Student: The target is a Bacillaceae acylphosphatase: METKRLLVFGNTQGVGFRKYTRKVAYLYNIAGWVQNKPDGSVEIVAQGSSEMMELFIEKVKKGPKKAIVSKVNVLSVNCNKNYKAFKILRK
The starting antibody Fv is: VH: QVQLVQSGAEVKKPGSSVKVSCKASGGTSDFSLTSWVRQAPGQGLEWMGGILPDIDFINYAQKFQGRVTITADESTSTAYMELSSLRSEDTAVYYCARSVNEGLYFEFWGQGTLVTVSS VL: DIVMTQSPDSLAVSLGERATINCKSSQSLLILYNGKNGVAWYQQKPGQPPKLLIYWASTRASGVPDRFSGSGSGTDFTLTISSLQAEDVAVYYCQQAATVNATFGQGTKVEIK

Predicted structure:
Amino acid sequence: METKRLLVFGNTQGVGFRKYTRKVAYLYNIAGWVQNKPDGSVEIVAQGSSEMMELFIEKVKKGPKKAIVSKVNVLSVNCNKNYKAFKILRK
Amino acid sequence: QVQLVQSGAEVKKPGSSVKVSCKASGGTSDFSLTSWVRQAPGQGLEWMGGILPDIDFINYAQKFQGRVTITADESTSTAYMELSSLRSEDTAVYYCARSVNEGLYFEFWGQGTLVTVSS
Amino acid sequence: DIVMTQSPDSLAVSLGERATINCKSSQSLLILYNGKNGVAWYQQKPGQPPKLLIYWASTRASGVPDRFSGSGSGTDFTLTISSLQAEDVAVYYCQQAATVNATFGQGTKVEIK
């Protein structure tokens, strides 16, 4: 069980990125959340097994067809919180 | 209400391939994961693989990796499963199955397609 | 792969009596994505596709009689038929629905005693 924070840069808002991320989380058993940032990036907190996390990150790097993902910053986080869902956060 | 209608029974020779179709009707824009599950005579249920086209997701059971190909044609709401290099132990009923909810259980099943592999 | 082990392999029960089928998984079926236990139960009669009875371990599917119930968590799960009817003669399967690579128990044949 590991927790990662992803910051996704590029043309990533208004392209279905958050819904795409939730579908990927569903298939790879990832809990956490995704949100749009005011700076135009997408922020993800993801919690899951190491194997599924690798697959999840690879899908995030690709993004949905309409997105252009130029960079994904991946940070390991020490987290006491156990997420029980994967949510799309709105403002 | 989703309905899954599969192509008809087939008799095949060892070493050949079979392609089974599964057409969804009942009009949903939701592209749920579509899975293929088989059942040999007198045996249990065995998942072969699944496809979710809108996120370019395809996954196969390790046992069938290299012999199974699952595809989908979204314009016709039809999924396909092709199994190559057939052997007699591939004789089974092949089902397509899916759920309309976010679940990896199977709420809707096709009627099944009997594939018989005999010399 | 997650192994699902059913017990018993076969079960004979008198009409109106309780039938209990157990299913044990090789690892926890608690789904991180939604907090549910990823277990489904199916009924299959000869010549028919499986029919979903229970999902998320305890949720009854639409149109399924309330004599069918599911329980359990973690690795141990149970399907109960509270009062067996003649039409309940079938093979029953559990399924782990916690990962995409679905796996099924070997099946339990339920008969009238």
Where do they meet?

Tutor: Mainly along the target helix bearing R22, K23, Y26, L27 and Y28. Heavy-chain CDR-H2 covers K23, L27 and Y28, CDR-H3 meets R22 and Y26, and light-chain CDR-L1 reaches N29 and the K84 loop. Numbering is sequential along each chain, and residues without a chain label are the target's. All structures and binding effects here are predictions, with nothing made or measured.

Student: What does the first step, heavy-chain F57T with light-chain G35N, do?

Tutor: It ranks about level, so the start remains the parent, our best design so far. Threonine trades the ring's Y28 contact for a hydrogen bond to K59, while asparagine loses glycine's backbone bond to K84.

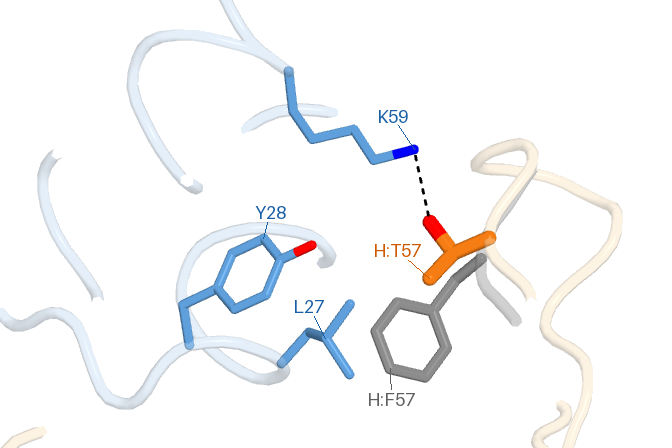
Heavy-chain F57T near L27, Y28 and K59, with the old side chain gray, the new orange and target residues blue. Dashes in these pictures mark polar contacts in a single prediction; the text counts only contacts that most of the models share.

Student: And heavy-chain L104A with light-chain Y33L?

Tutor: Predicted affinity hardly changes, and the parent stays. Alanine loses Y26, and leucine drops tyrosine's bonds to R22, N29 and F86. The antibody resettles, bringing heavy-chain F57 against V24 and K59, which may compensate.

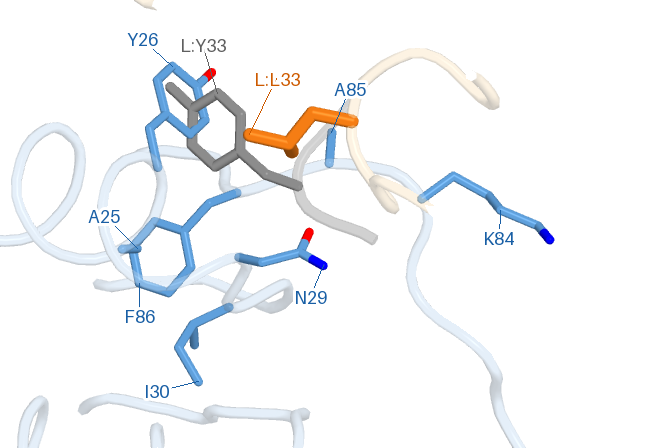
Light-chain Y33L near Y26, A85 and F86.

Student: Heavy-chain F57M with light-chain L32Y?

Tutor: The modelled interaction gets weaker. Tyrosine adds contact with N29 and A31, but methionine exchanges Y28 for K59, and heavy-chain I55 slips off V24 and L27.

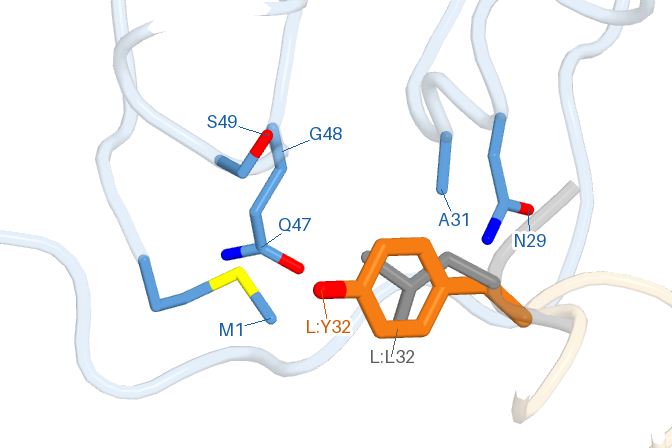
Light-chain L32Y near M1, N29 and A31.

Student: What about light-chain Y33R and G35Q?

Tutor: They are predicted to boost binding, and this becomes the parent. Tyrosine's contacts with R22 and F86 go, but arginine lies along Y26, hydrogen-bonds to its backbone and takes over glycine's backbone bond to K84. Glutamine only grazes K84. A positive side chain may suit the end of this helix, though the antibody also repositions and neither substitution is isolated.

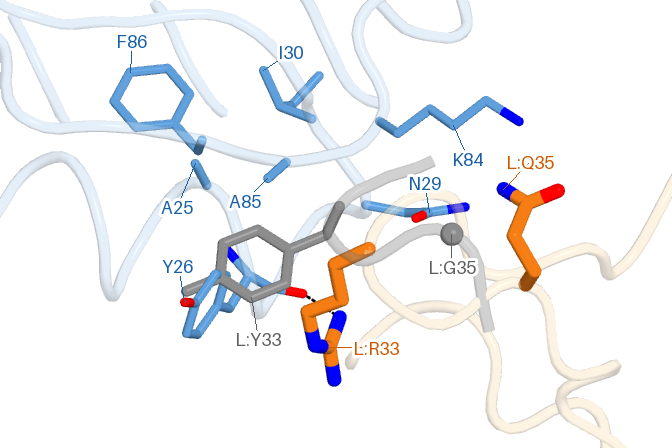
Light-chain Y33R and G35Q near Y26, K84 and F86.

Student: On that parent, heavy-chain F57G and N59S?

Tutor: Predicted affinity decreases sharply. Glycine removes the ring spanning L27, Y28 and K59, and serine loses asparagine's hydrogen bond to Y28. Stripping cover from that hydrophobic patch is the likely cost.

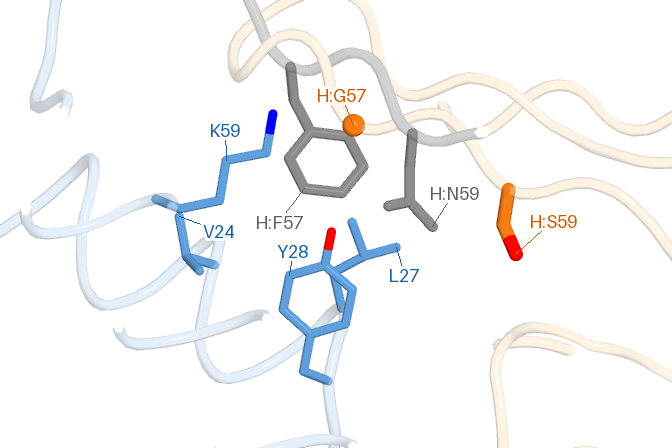
Heavy-chain F57G and N59S near L27, Y28 and K59.

Student: Heavy-chain D30Y and F57M, plus light-chain L32F and T99Q?

Tutor: That ranks far worse. Methionine and phenylalanine retain their predecessors' partners, but tyrosine finds none, and glutamine keeps M52 while losing Y28. Light-chain R33 also loses its K84 bond.

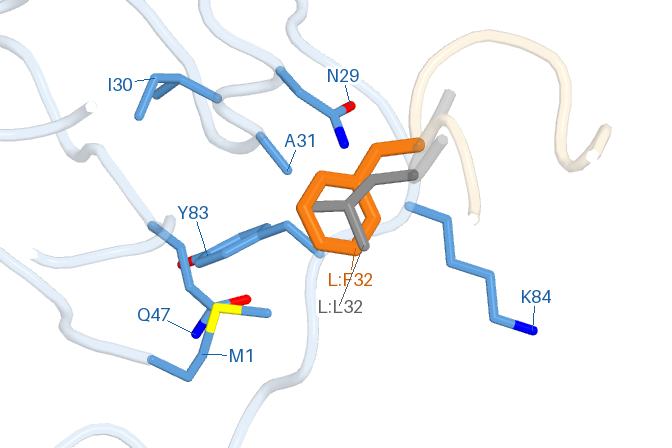
Light-chain L32F near M1, N29 and A31.

Student: Heavy-chain D54S, F57Y and N59T, with light-chain L32I?

Tutor: The modelled interaction gets much weaker. Serine reduces the K23 salt bridge to a hydrogen bond, tyrosine and threonine both lose Y28, and isoleucine keeps only M1. With so many losses, no single cause stands out.

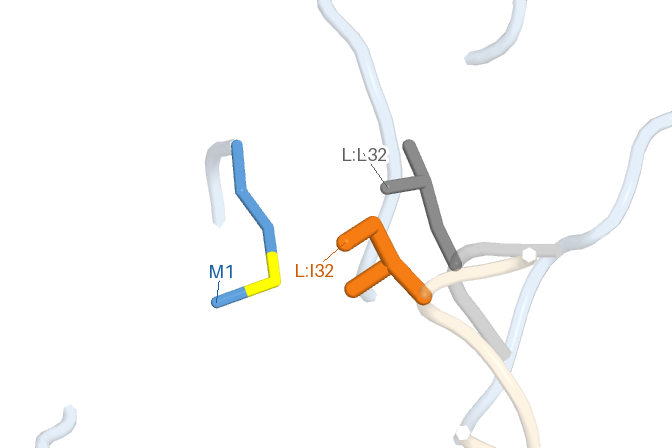
Light-chain L32I near M1, with the old binder laid onto the new pose.

Student: Heavy-chain F57V and L104V, with light-chain T99V and V100I?

Tutor: Together they are predicted to diminish binding. The light-chain pair preserves its contacts, and heavy-chain 104 remains marginal. Valine at heavy-chain 57 reaches L27 but seems too short for Y28 and K59.

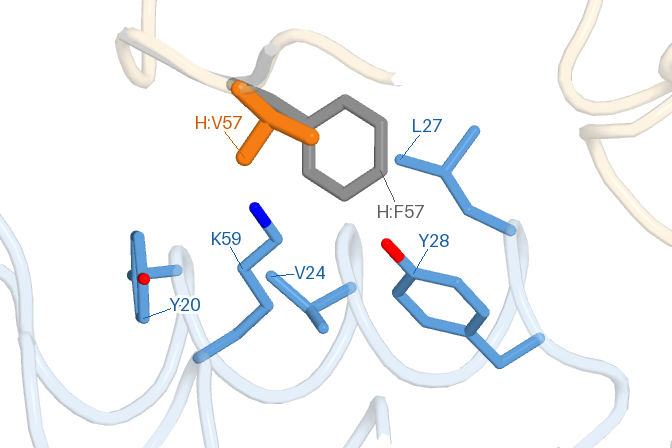
Heavy-chain F57V near L27, Y28 and K59.

Student: Light-chain R33K and A98N?

Tutor: There is a large decrease in predicted affinity. Lysine leaves Y26 for A31, K84 and A85, losing both of arginine's hydrogen bonds. Asparagine gains a backbone bond to N29, but the antibody moves and heavy-chain bonds to Y28 and K59 break.

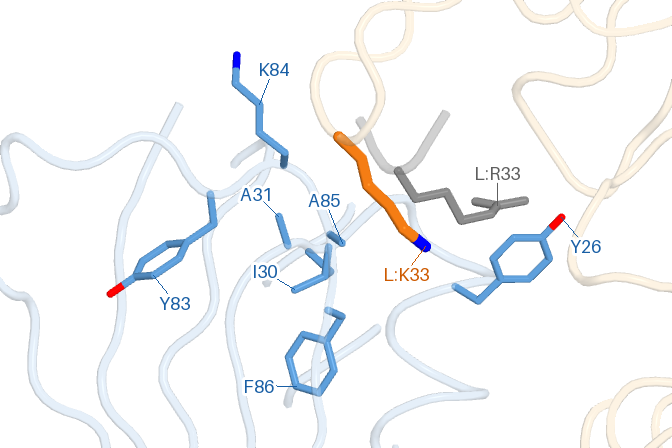
Light-chain R33K near Y26, A31, K84 and A85.

Student: Heavy-chain F31D, with light-chain A98L, T99I and N101S?

Tutor: This ranks better, and all four carry forward. In CDR-L3, leucine rests against N29, which alanine only brushed, and isoleucine replaces polar threonine against Y28 and M52, plausibly a better hydrophobic match. Serine sheds faint contacts. Aspartate gives up L27 and sits near K23, while heavy-chain D54 gains a salt bridge to K19. The credit belongs to the group.

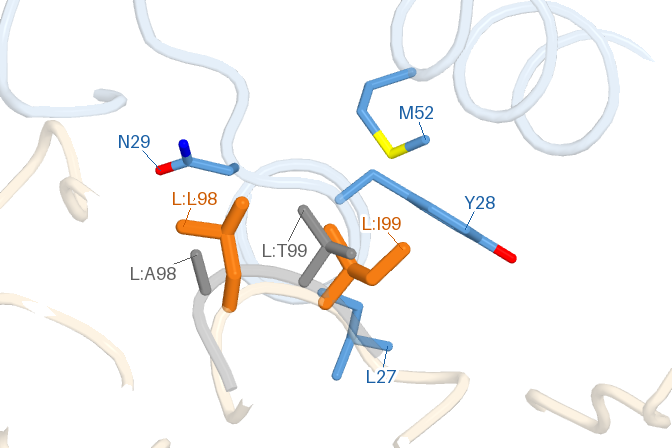
Light-chain T99I and A98L near Y28, N29 and M52.

Student: From there, heavy-chain L52E, D56H and L104V, with light-chain V100W?

Tutor: The modelled interaction gets far weaker. Histidine keeps K65, but glutamate and valine have little or no hold on L27. Tryptophan loses Y28, perhaps through bulk, and heavy-chain bonds to K19 and Y28 disappear.

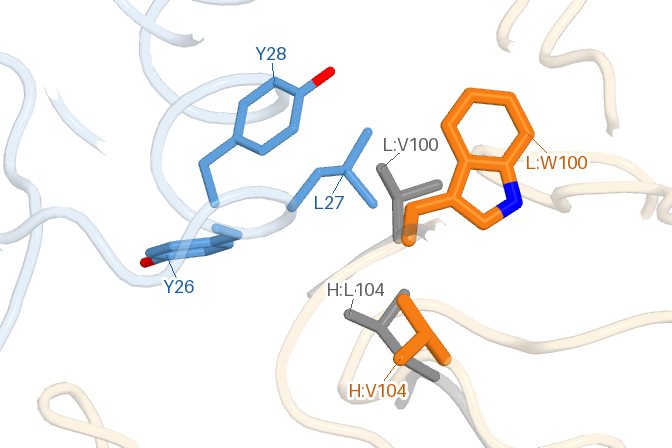
Light-chain V100W and heavy-chain L104V near Y26, L27 and Y28.

Student: Heavy-chain D31L with light-chain L98H?

Tutor: Predicted affinity decreases steeply. Histidine adds a hydrogen bond to N29, yet heavy-chain D54 loses K19 and heavy-chain N59 loses its Y28 bond. Leucine still only skims K23, and removing a negative charge near these lysines may hurt.

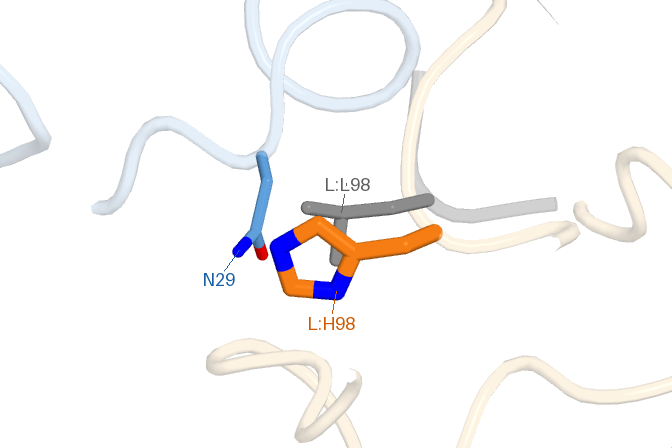
Light-chain L98H beside N29.

Student: Light-chain R33K and I99L?

Tutor: They rank much worse. Both keep their partners, and light-chain L32 merely loses M1, so the contacts don't explain the size of the drop.

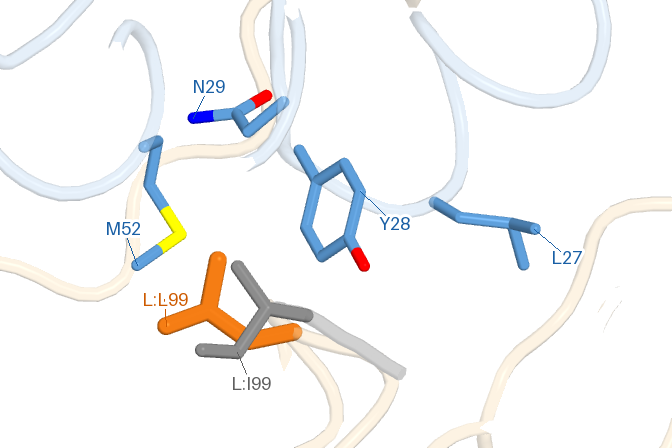
Light-chain I99L near Y28 and M52.

Student: Heavy-chain D56W, with light-chain R33E, L98H and I99Y?

Tutor: The set is predicted to diminish binding greatly. Tryptophan gains Y20, K62 and hydrogen bonds, histidine bonds to N29, and glutamate switches from K84 to F86. However, tyrosine loses Y28, as does heavy-chain F57, which may outweigh the gains.

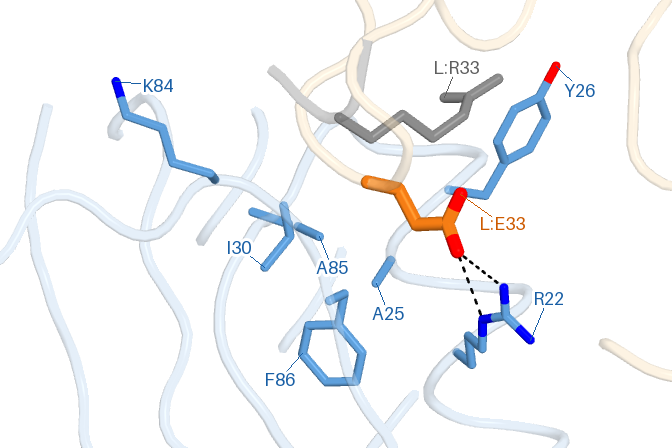
Light-chain R33E near Y26, K84 and F86.

Student: Heavy-chain I58H with light-chain I99K?

Tutor: The modelled interaction gets a great deal weaker. Histidine loses the backbone bond to K59, and lysine leaves Y28 and M52 as the antibody shifts. A charge probably suits that nonpolar surface poorly.

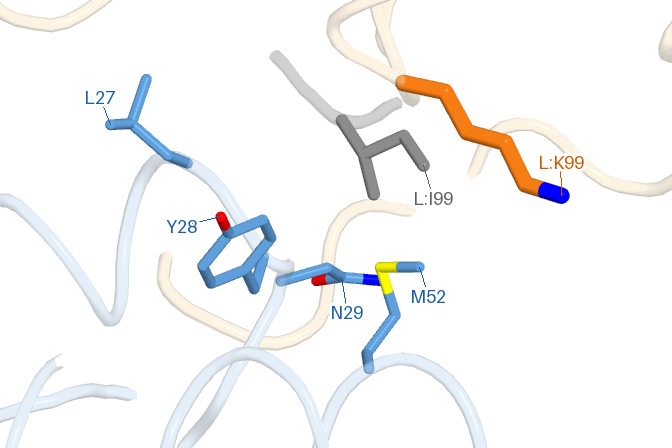
Light-chain I99K near Y28 and M52.

Student: Light-chain L32Y and V100F?

Tutor: That pair ranks worse. Both backbone bonds survive, but tyrosine loses A31 and phenylalanine loses Y28, suggesting that rings fit less well than the smaller residues.

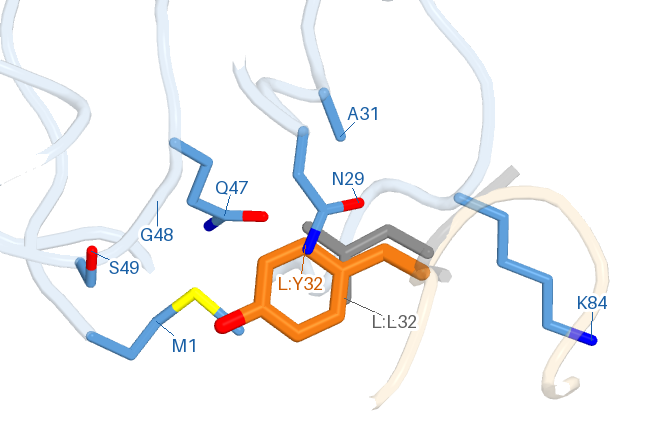
Light-chain L32Y near M1, N29 and A31.

Student: Heavy-chain L52I and N101G?

Tutor: Predicted affinity is essentially unchanged, so the parent stays. Isoleucine meets L27 more firmly, light-chain D1 loses its E51 bond, and heavy-chain 101 has no lasting contact either way.

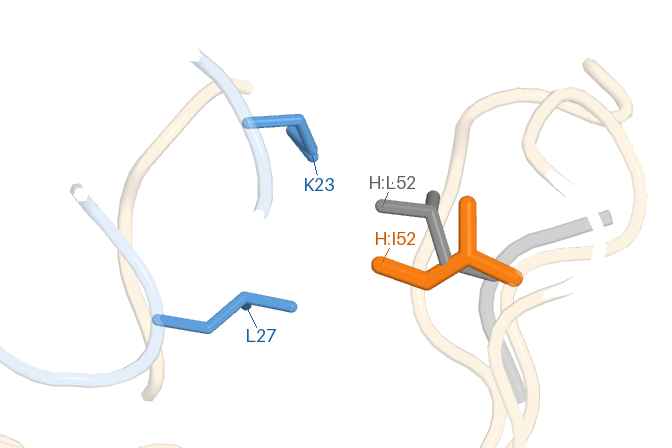
Heavy-chain L52I near K23 and L27.

Student: Heavy-chain L104N with light-chain L32F?

Tutor: Predicted affinity decreases. Polar asparagine loosens leucine's hydrophobic contact with L27, and phenylalanine trades A31 for K84.

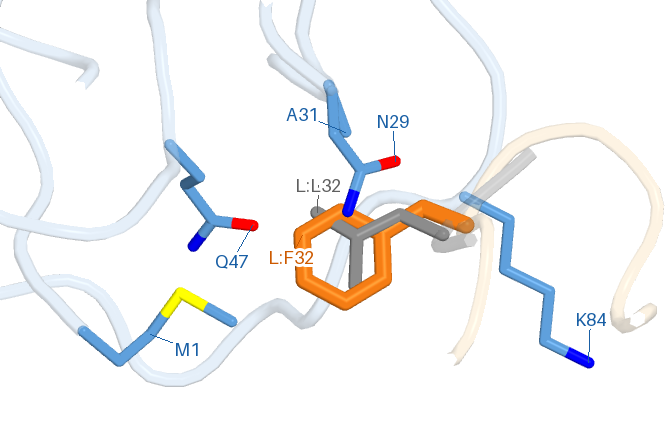
Light-chain L32F near M1, N29, A31 and K84.

Student: Which design is best overall?

Tutor: The one with heavy-chain F31D and light-chain Y33R, G35Q, A98L, T99I and N101S, which ranks far better than the start and has a confidently predicted interface: VH: QVQLVQSGAEVKKPGSSVKVSCKASGGTSDDSLTSWVRQAPGQGLEWMGGILPDIDFINYAQKFQGRVTITADESTSTAYMELSSLRSEDTAVYYCARSVNEGLYFEFWGQGTLVTVSS VL: DIVMTQSPDSLAVSLGERATINCKSSQSLLILRNQKNGVAWYQQKPGQPPKLLIYWASTRASGVPDRFSGSGSGTDFTLTISSLQAEDVAVYYCQQALIVSATFGQGTKVEIK

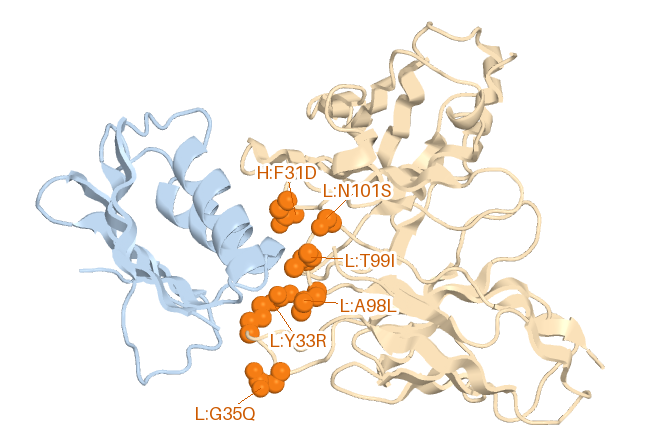
The final complex, target pale blue and binder pale orange, with side chains that differ from the start as orange spheres.

Student: So what does this target want?

Tutor: The predictions favor hydrophobic cover over L27, Y28 and M52, from heavy-chain F57 and L104 and light-chain I99 and V100, with heavy-chain N59 hydrogen-bonding to Y28. They favor acids facing K19, K23 and R22, at heavy-chain D54 and E102. On the light chain, they favor leucines at 32 and 98 against N29, and arginine at 33 beside Y26 and K84.

They disfavor rings at light-chain 32 and 100, lysine at light-chain 33 or 99, and combinations that uncover Y28. Since substitutions always come in groups, each preference is an inference, and an extra hydrogen bond is no guarantee of stronger predicted binding.